Student: The target is a HIT family protein from Flavobacteriales, possibly just one domain, and the binder is a nanobody.

Target: MTSIFSKIVKNELNCFKIHEDKNHLAFLDIRPNTKGHTLCIPKKENDYIFDLSEKEFLDLMKFARIVAVGLKKVIDCSRIAISVVGLEINHTHIHLIPINSMDDLNFNYNVSFSEEEMKNIAEKIKDSISY

Starting binder: QVQLQESGGGLVQPGGSLRLSCAASGFQVWMYILGWFRQAPGKEREFVAASDAYGGRTNYADSVKGRFTISTDNAKNTVYLQMNSLNSGDTAVYYCAASNNKIKDTSKPEEYDYWGQGTQVTVSS

In silico complex, binder last:
């Protein structure tokens, strides 16, 4: 069974893309905890993050760091929280969540943005990431 | 703006099949939690099926399990309800519903923000 994120990687589903390299993709979470909540994924379909090889794991974390630095430049927040959970989607993903309080880490909660707002947010973050 | 439009309702004999369609505009169906509800005359709106592709959930009311299938076509931006082995208890107006917010209990109509106008399904001898 192909994961929903693998469909995004294959361009079968459109996403709000932020950044990409050979093995990784970053895009906005469509049910974000806060404005700018971003997911970083390996393109290789893998469910549990700790089944990745050491190199794959470190490369994913390096990719996420690049995205997080760019995210902090654009989004007005105290810091970027990093989290890995994975209970709902069977494809390894790192959450990068702009936060101002611990309440911003409540995964039972989301804020909503229009498609146009999401496109604008993604474009600003994309433009902020140094190559 | 978010819009939902059901189609495919009609008159069908017991044991027959029908496929309902719900065309969506203003959003991509894979991003939303999608539900089908139905309402018979004099009754409250009741849950039929829900799909949350992003959250990895599909749920059915006990009365329709094994007979009905919810599905989506992302290219057509449409959600379907395939209804098989229909009986008189399935006679109702069927409504498509959607939400872009997290929903803990997808069977609750008050959790859905957007609704279609409904399509009539009548099962008669």
């Amino acid at each position: 069974m192909t994961s929903i994120f693998s469909k995004i990687v294959k361009n079968e589903l459109n996403c709000f893309k932020i950044h990409e390299d050979k093995n990784h993709l970053a895009f906005l979470d469509i049910r974000p905890n806060t404005k700018g909540h971003t997911l970083c994924i390996p393109k290789k379909e893998n469910d549990y993050i700790f089944d990745l090889s050491e190199k794959e794991f470190l490369d994913l974390m390096k990719f996420a760091r690049i995205v997080a630095v760019g995210l902090k430049k654009v989004i007005d927040c105290s810091r970027i929280a990093i989290s890995v959970v994975g209970l709902e989607i069977n494809h390894t993903h790192i959450h990068l969540i702009p936060i101002n309080s611990m309440d911003d880490l409540n995964f039972n909660y989301n804020v909503s943005f229009s498609e146009e707002e999401m496109k604008n947010i993604a474009e600003k973050i994309k433009d902020s990431i140094s190559y | 703006q978010v819009q939902l439009q059901e189609s495919g309702g009609g008159l069908v004999q017991p044991g027959g099949s029908l496929r309902l369609s719900c065309a969506a505009s203003g959003f991509q169906v894979w991003m939303y939690i999608l539900g089908w509800f139905r309402q018979a005359p004099g009754k409250e709106r009741e849950f039929v099926a829900a799909s949350d592709a992003y959250g990895g959930r599909t749920n059915y009311a006990d009365s329709v399990k094994g007979r009905f299938t919810i599905s989506t076509d992302n290219a057509k931006n449409t959600v379907y309800l395939q209804m098989n082995s229909l009986n008189s208890g399935d006679t109702a107006v069927y409504y498509c519903a959607a939400s872009n917010n997290k929903i803990k209990d997808t069977s609750k109509p008050e959790e859905y923000d957007y609704w279609g106008q409904g399509t009539q399904v009548t099962v008669s001898s």

Where is the site?

Tutor: Numbering each chain sequentially, it spans the target's helix from Ile4 to Ile8, loops around Phe16, Arg31, Glu88 and Asn110, and the helix bearing Glu115. Structures and outcomes here all come from computation, not experiment. Each mutant is compared with the working design, the best so far.

Student: Take methionine 31 to leucine with glycine 55 to tyrosine, in the binder. Met31 lies against target Phe16 and Ile30, its backbone hydrogen-bonding to Arg31; Gly55 grazes Arg31 and Glu88. Is this mutant worse at binding?

Tutor: Yes, it is predicted to be worse. Tyr55 reaches target Glu88 and Ile89, but Leu31 misses Phe16 and binder Tyr54 loosens its contacts. Either change could be responsible.

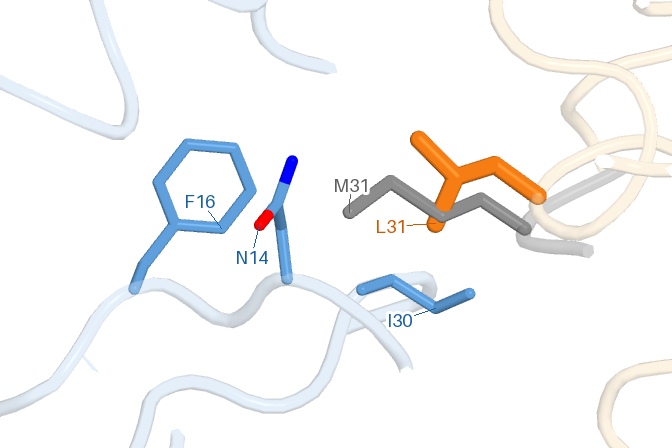
Methionine 31 to leucine near target Asn14, Phe16 and Ile30, with the old side chain gray, the new orange and the target blue. These views use one predicted model apiece and draw its polar contacts as dashes; the description keeps to bonds found in a majority of the models.

Student: Aspartate 113, in CDR3, has no steady target contact. Can aspartate 113 to glutamine out-bind the working design?

Tutor: No, it ties in the predictions. Glutamine makes no lasting contact either, so the charge probably matters little.

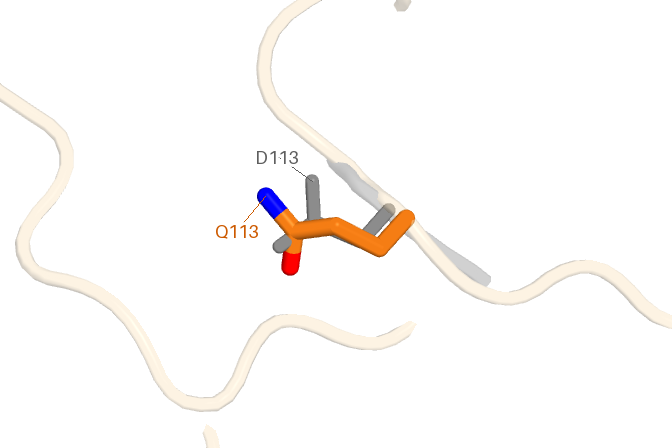
Aspartate 113 to glutamine, with no target residue close enough to draw.

Student: Next come glycine 55 to lysine and lysine 102 to arginine. Lys102 lies along target Arg31, Phe107, Tyr109 and Asn110, hydrogen-bonding to Phe107's backbone. Do they weaken binding?

Tutor: No, predicted binding looks unaffected. Arg102 adds hydrogen bonds, including one to target Asn33. Lys55 forms a salt bridge with target Glu88 but approaches the positive Arg31, so attraction and repulsion may cancel.

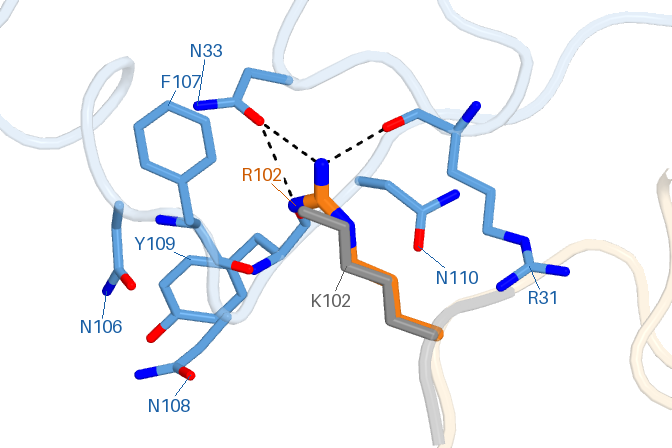
Lysine 102 to arginine among target Arg31, Asn33, Phe107, Tyr109 and Asn110.

Student: Consider alanine 53 to glutamate, serine 99 to glycine and asparagine 100 to serine. Ala53 brushes target Ile4, Ser99 has no steady partner, and Asn100 skims Arg31, Asn110 and Ser112. Could they tighten the hold?

Tutor: No, the modelled hold is looser, although Glu53 meets target Ile4 and pairs with Lys7. Ser100 only grazes Arg31, and Gly99 may make CDR3 floppier, but the effects cannot be separated.

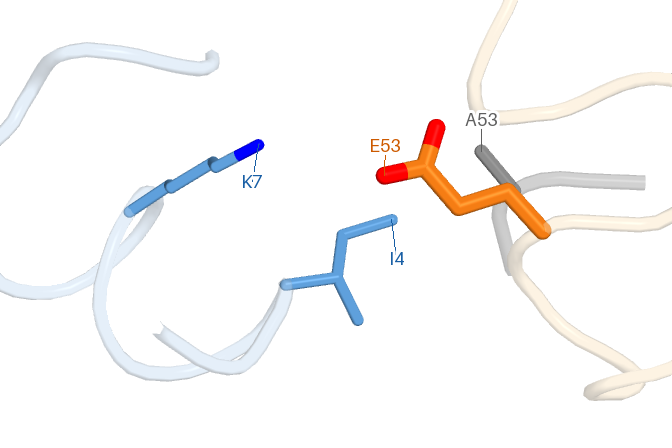
Alanine 53 to glutamate beside target Ile4 and Lys7.

Student: Now glutamine 28 to asparagine, methionine 31 to glycine and tyrosine 54 to leucine. Gln28 brushes target Asn14 and Glu115; Tyr54 contacts Phe5, Asp29, Ile30, Arg31 and Ile89, hydrogen-bonding to Asp29. Is binding lost?

Tutor: Yes, predicted binding declines sharply. Gly31 hardly reaches the target, and Leu54, though touching Ile4, gives up Phe5, Asp29 and Ile89. Shrinking both side chains probably leaves greasy surface uncovered.

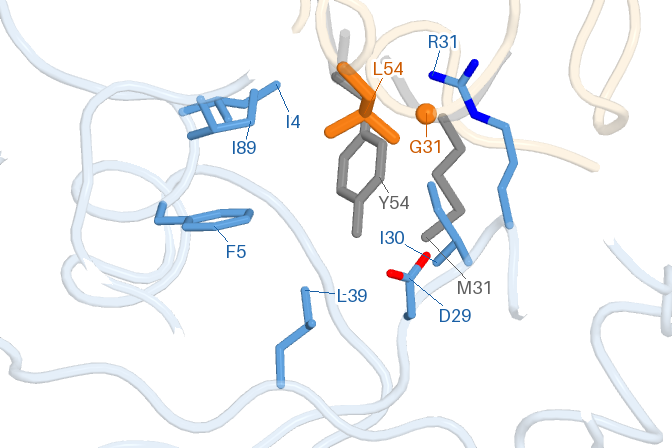
Tyrosine 54 to leucine and methionine 31 to glycine, near target Phe5, Asp29, Ile30, Arg31 and Ile89.

Student: Is asparagine 100 to threonine, at that lightly touching CDR3 position, worse at binding?

Tutor: No, it is predicted to be better, and becomes the working design. Thr100 still only skims the target, but binder Phe27 now settles against target Phe16, Ser114 and Glu115. The branched threonine may steady the loops, helping indirectly.

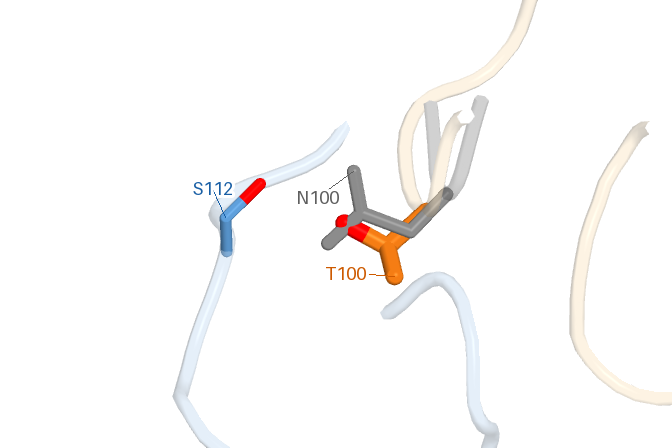
Asparagine 100 to threonine near target Ser112.

Student: Met31 still contacts target Phe16 and Ile30. Can methionine 31 to isoleucine out-bind the working design?

Tutor: No, it falls short in the predictions. Ile31 keeps target Ile30 and the backbone bond to Arg31 but loses Phe16. Methionine's longer reach may help in this design.

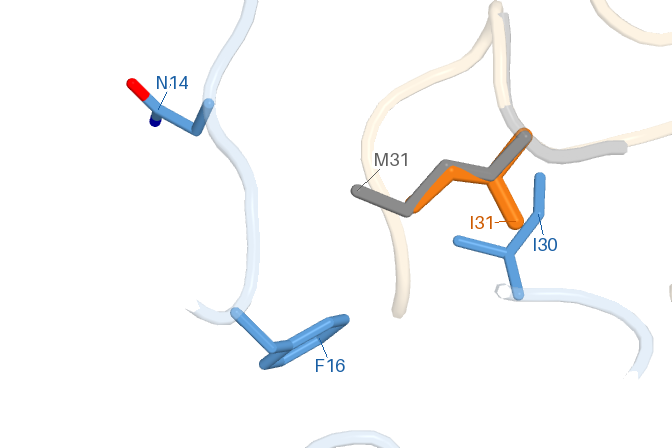
Methionine 31 to isoleucine near target Asn14, Phe16 and Ile30.

Student: What about tyrosine 32 to aspartate, aspartate 52 to glycine and tyrosine 54 to glutamate? Tyr32 grazes target Arg31, Asp52 forms a salt bridge with it, and Tyr54 covers Phe5, Ile30 and Ile89. Do they weaken binding?

Tutor: Yes, predicted binding is far weaker, and no reliable placement emerges. Removing a salt bridge and putting charge on a hydrophobic patch are both plausible causes.

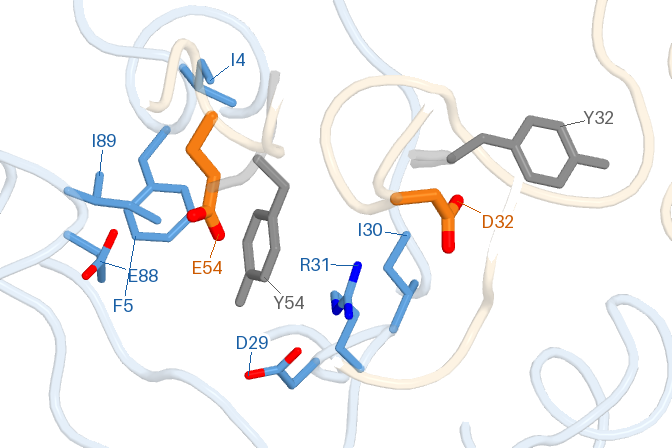
Tyrosine 54 to glutamate and tyrosine 32 to aspartate, near target Phe5, Asp29, Ile30, Arg31 and Ile89.

Student: Could aspartate 52 to glutamine alone, at that salt bridge, give a tighter hold?

Tutor: No, the predicted hold is far looser, with no dependable pose. Glutamine can hydrogen-bond but is longer and neutral, suggesting that target Arg31 needs a well-placed negative partner.

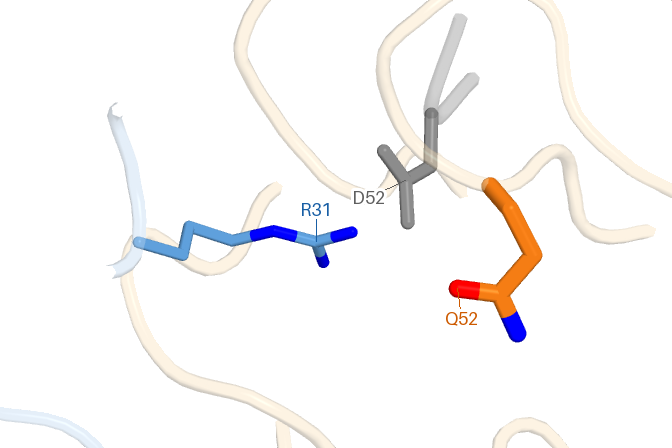
Aspartate 52 to glutamine beside target Arg31.

Student: Take methionine 31 to asparagine, tyrosine 54 to glutamate and threonine 100 to tyrosine. Met31 and Tyr54 flank target Ile30, which Thr100 skims. Is binding lost?

Tutor: Yes, predicted binding falls steeply, and the binder's position is uncertain. Polar groups may suit the greasy surface poorly, or Tyr100 may crowd its neighbours.

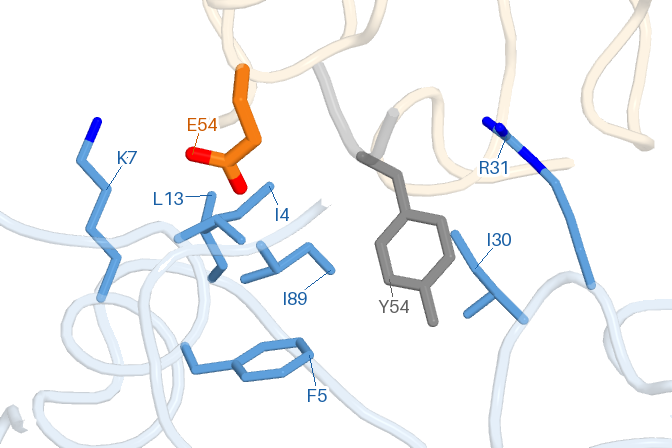
Tyrosine 54 to glutamate, laid onto the earlier design's pose, near target Ile4, Phe5, Ile30, Arg31 and Ile89.

Student: Next are glycine 55 to leucine and lysine 108 to arginine. Gly55 grazes target Arg31 and Glu88; Lys108 has no steady contact. Is this mutant worse?

Tutor: No, it is computed to be better, and both changes carry forward. Leu55 rests against target Glu88 and Ile89, while binder Tyr54 gains Ile4 and drops its Asp29 hydrogen bond. Arg108 stays clear, so leucine's packing is the likelier cause, though it is not isolated.

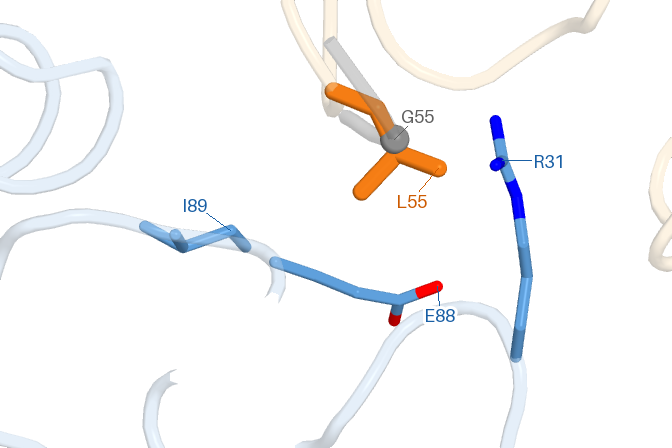
Glycine 55 to leucine near target Arg31, Glu88 and Ile89.

Student: Asn101 hydrogen-bonds to target Asn110 and Ser112, while Arg108 has no partner. Can asparagine 101 to leucine with arginine 108 to lysine out-bind the working design?

Tutor: No, it is predicted to fall short. Leu101 touches target Asn110, but its side chain cannot hydrogen-bond, probably a drawback beside this polar loop. Binder Phe27 also loses its contacts.

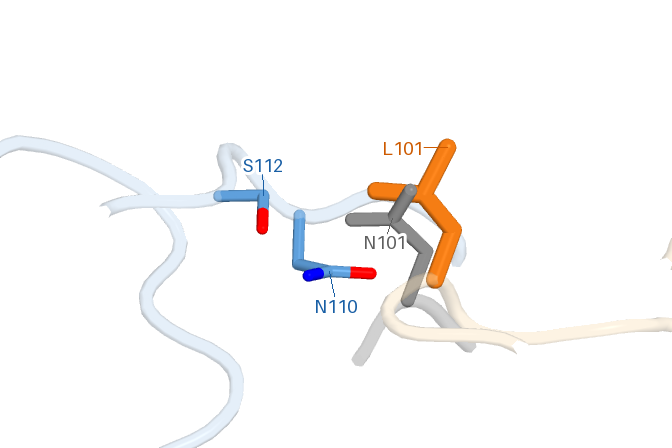
Asparagine 101 to leucine beside target Asn110 and Ser112.

Student: Trp30 nestles among target Ile4, Ile8, Leu13 and Ile30, and Arg57 brushes Glu88. Does tryptophan 30 to proline with arginine 57 to lysine weaken binding?

Tutor: Yes, greatly, in the predictions, leaving no trustworthy pose. Lysine keeps the charge, so suspicion falls on proline, which covers little hydrophobic surface and constrains CDR1's backbone.

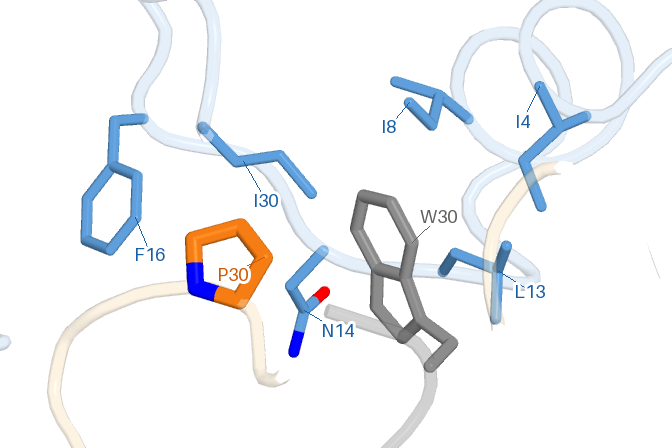
Tryptophan 30 to proline, laid onto the earlier design's pose, near target Ile4, Ile8, Leu13 and Ile30.

Student: Consider tyrosine 32 to arginine, threonine 100 to arginine and asparagine 101 to leucine. Tyr32 and Thr100 skim target Arg31; Asn101 bonds to Asn110 and Ser112. Could they tighten the hold?

Tutor: No, the modelled hold is much looser. Leu101 touches target Ser112 without either hydrogen bond, the new arginines make only glancing contact, and binder Phe27 disengages. Positive charge near target Arg31 may add to the cost.

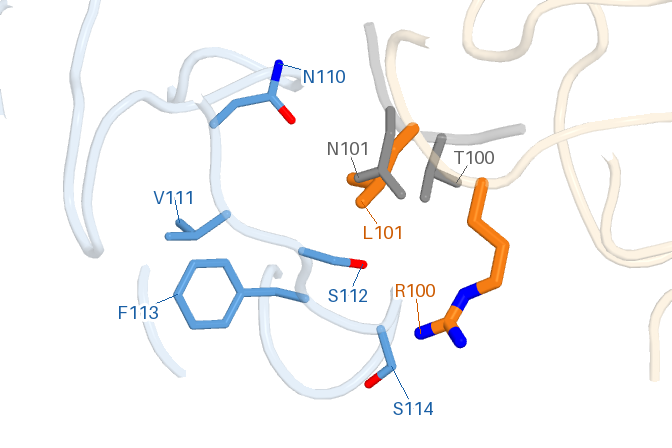
Asparagine 101 to leucine and threonine 100 to arginine, along target Asn110 to Ser114.

Student: Leu55 lies against target Glu88 and Ile89. Is binding lost with leucine 55 to histidine?

Tutor: Yes, predicted binding declines severely. Yet His55 keeps both contacts and hydrogen-bonds to target Glu88, and binder Tyr54 regains its Asp29 bond. These local contacts don't explain the drop. Binder Phe27 loses its partners, so the whole nanobody may sit differently.

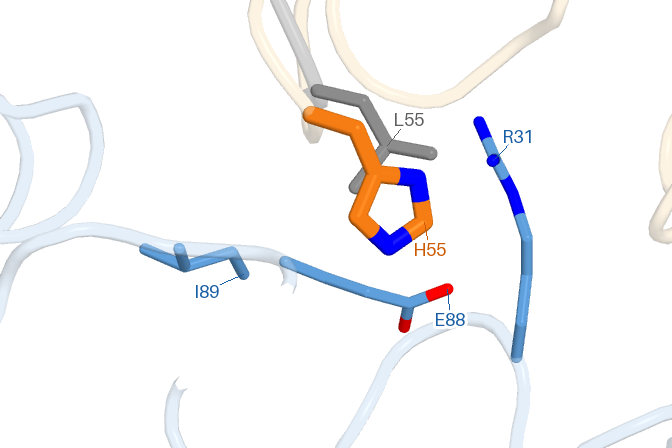
Leucine 55 to histidine near target Arg31, Glu88 and Ile89.

Student: Now tyrosine 32 to threonine, tyrosine 54 to glutamate and threonine 100 to serine. Tyr32 and Thr100 touch lightly, while Tyr54 spans target Ile4, Phe5, Ile30, Arg31 and Ile89. Is this mutant worse?

Tutor: Yes, it is predicted to be far worse. Glu54 pairs with target Arg31 but sits near the negative Asp29 and abandons Ile4, Phe5 and Ile89. Ser100's backbone bonds to target Ser112, while binder Phe27 detaches. The new bonds probably cannot replace the aromatic packing.

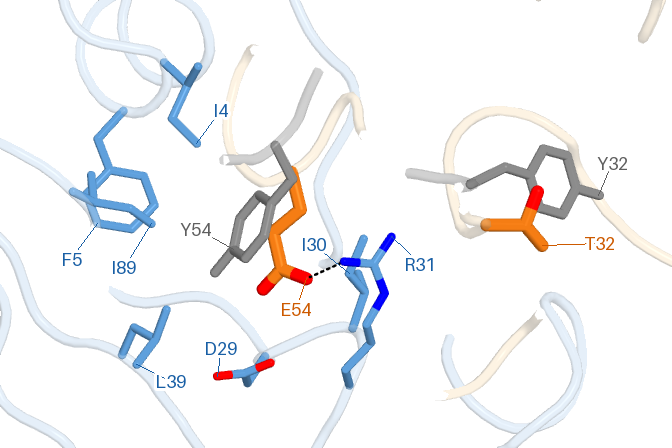
Tyrosine 54 to glutamate and tyrosine 32 to threonine, near target Ile4, Phe5, Asp29, Arg31 and Ile89.

Student: Gly26 grazes target Glu115, and Tyr32 grazes Arg31. Can glycine 26 to arginine with tyrosine 32 to glutamate out-bind the working design?

Tutor: No, it falls short in the predictions. Despite the complementary charges, neither forms a salt bridge, and binder Phe27 loses its contacts, perhaps because CDR1 shifts.

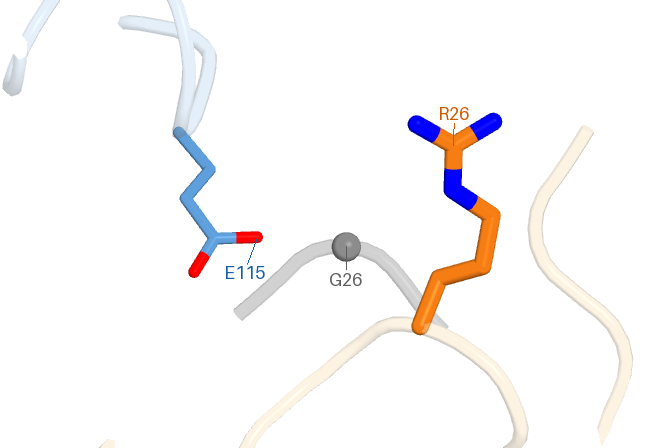
Glycine 26 to arginine near target Glu115.

Student: Take methionine 31 to isoleucine, alanine 53 to glutamate and lysine 104 to arginine. Met31 contacts target Phe16 and Ile30, Ala53 brushes Ile4, and Lys104 has no steady partner. Do they weaken binding?

Tutor: No, they strengthen predicted binding, and all carry forward. Ile31 again misses target Phe16, Glu53 only brushes Ile4 and Lys7, and Arg104 stays clear, though binder Thr100 gains a hydrogen bond to target Ser112. The contacts don't single out a cause. Ile31 alone did worse earlier, so context evidently matters.

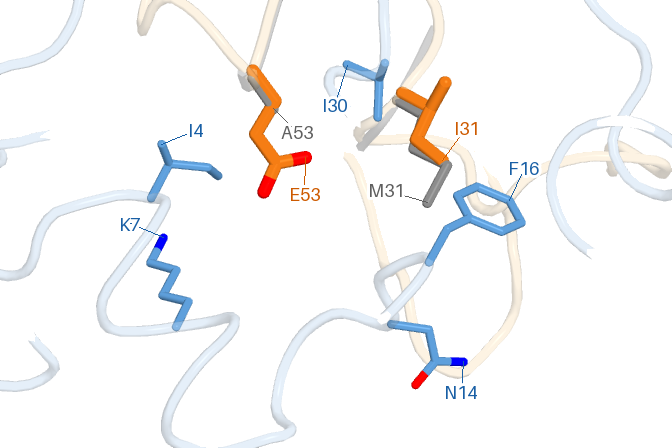
Methionine 31 to isoleucine and alanine 53 to glutamate, near target Ile4, Lys7, Phe16 and Ile30.

Student: Which design is best overall?

Tutor: That last mutant, predicted to bind far better than the start, with a confidently modelled interface. It carries Ile31, Glu53, Leu55, Thr100, Arg104 and Arg108.

Final binder: QVQLQESGGGLVQPGGSLRLSCAASGFQVWIYILGWFRQAPGKEREFVAASDEYLGRTNYADSVKGRFTISTDNAKNTVYLQMNSLNSGDTAVYYCAASTNKIRDTSRPEEYDYWGQGTQVTVSS

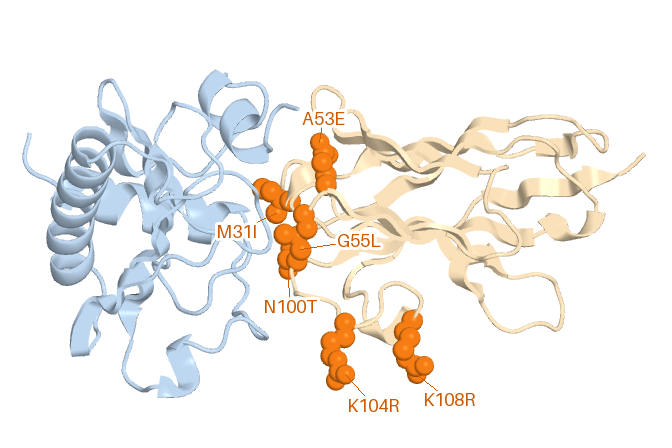
The final complex, with the target pale blue, the binder pale orange and side chains differing from the start as orange spheres.

Student: What does this target want from a binder?

Tutor: The predictions favor large aromatics on its greasy patches: binder Trp30 against target Ile4, Ile8 and Leu13, Tyr54 against Phe5, Ile30 and Ile89, and Phe27 against Phe16 and the Glu115 helix. They favor a hydrophobic residue at binder position 31, methionine or isoleucine depending on context, and leucine at 55.

On the polar side, they favor binder Asp52 paired with target Arg31, Thr100 and Asn101 hydrogen-bonding to the loop carrying target Asn110 and Ser112, and lysine or arginine at 102 reaching target Phe107's backbone.

Avoid neutralizing binder position 52 or putting histidine at 55. Combinations that shrink the side chain at 30 or 54, or put leucine at 101, also fare badly. An extra hydrogen bond or salt bridge is no guarantee of better predicted binding, especially when aromatic packing is lost with it.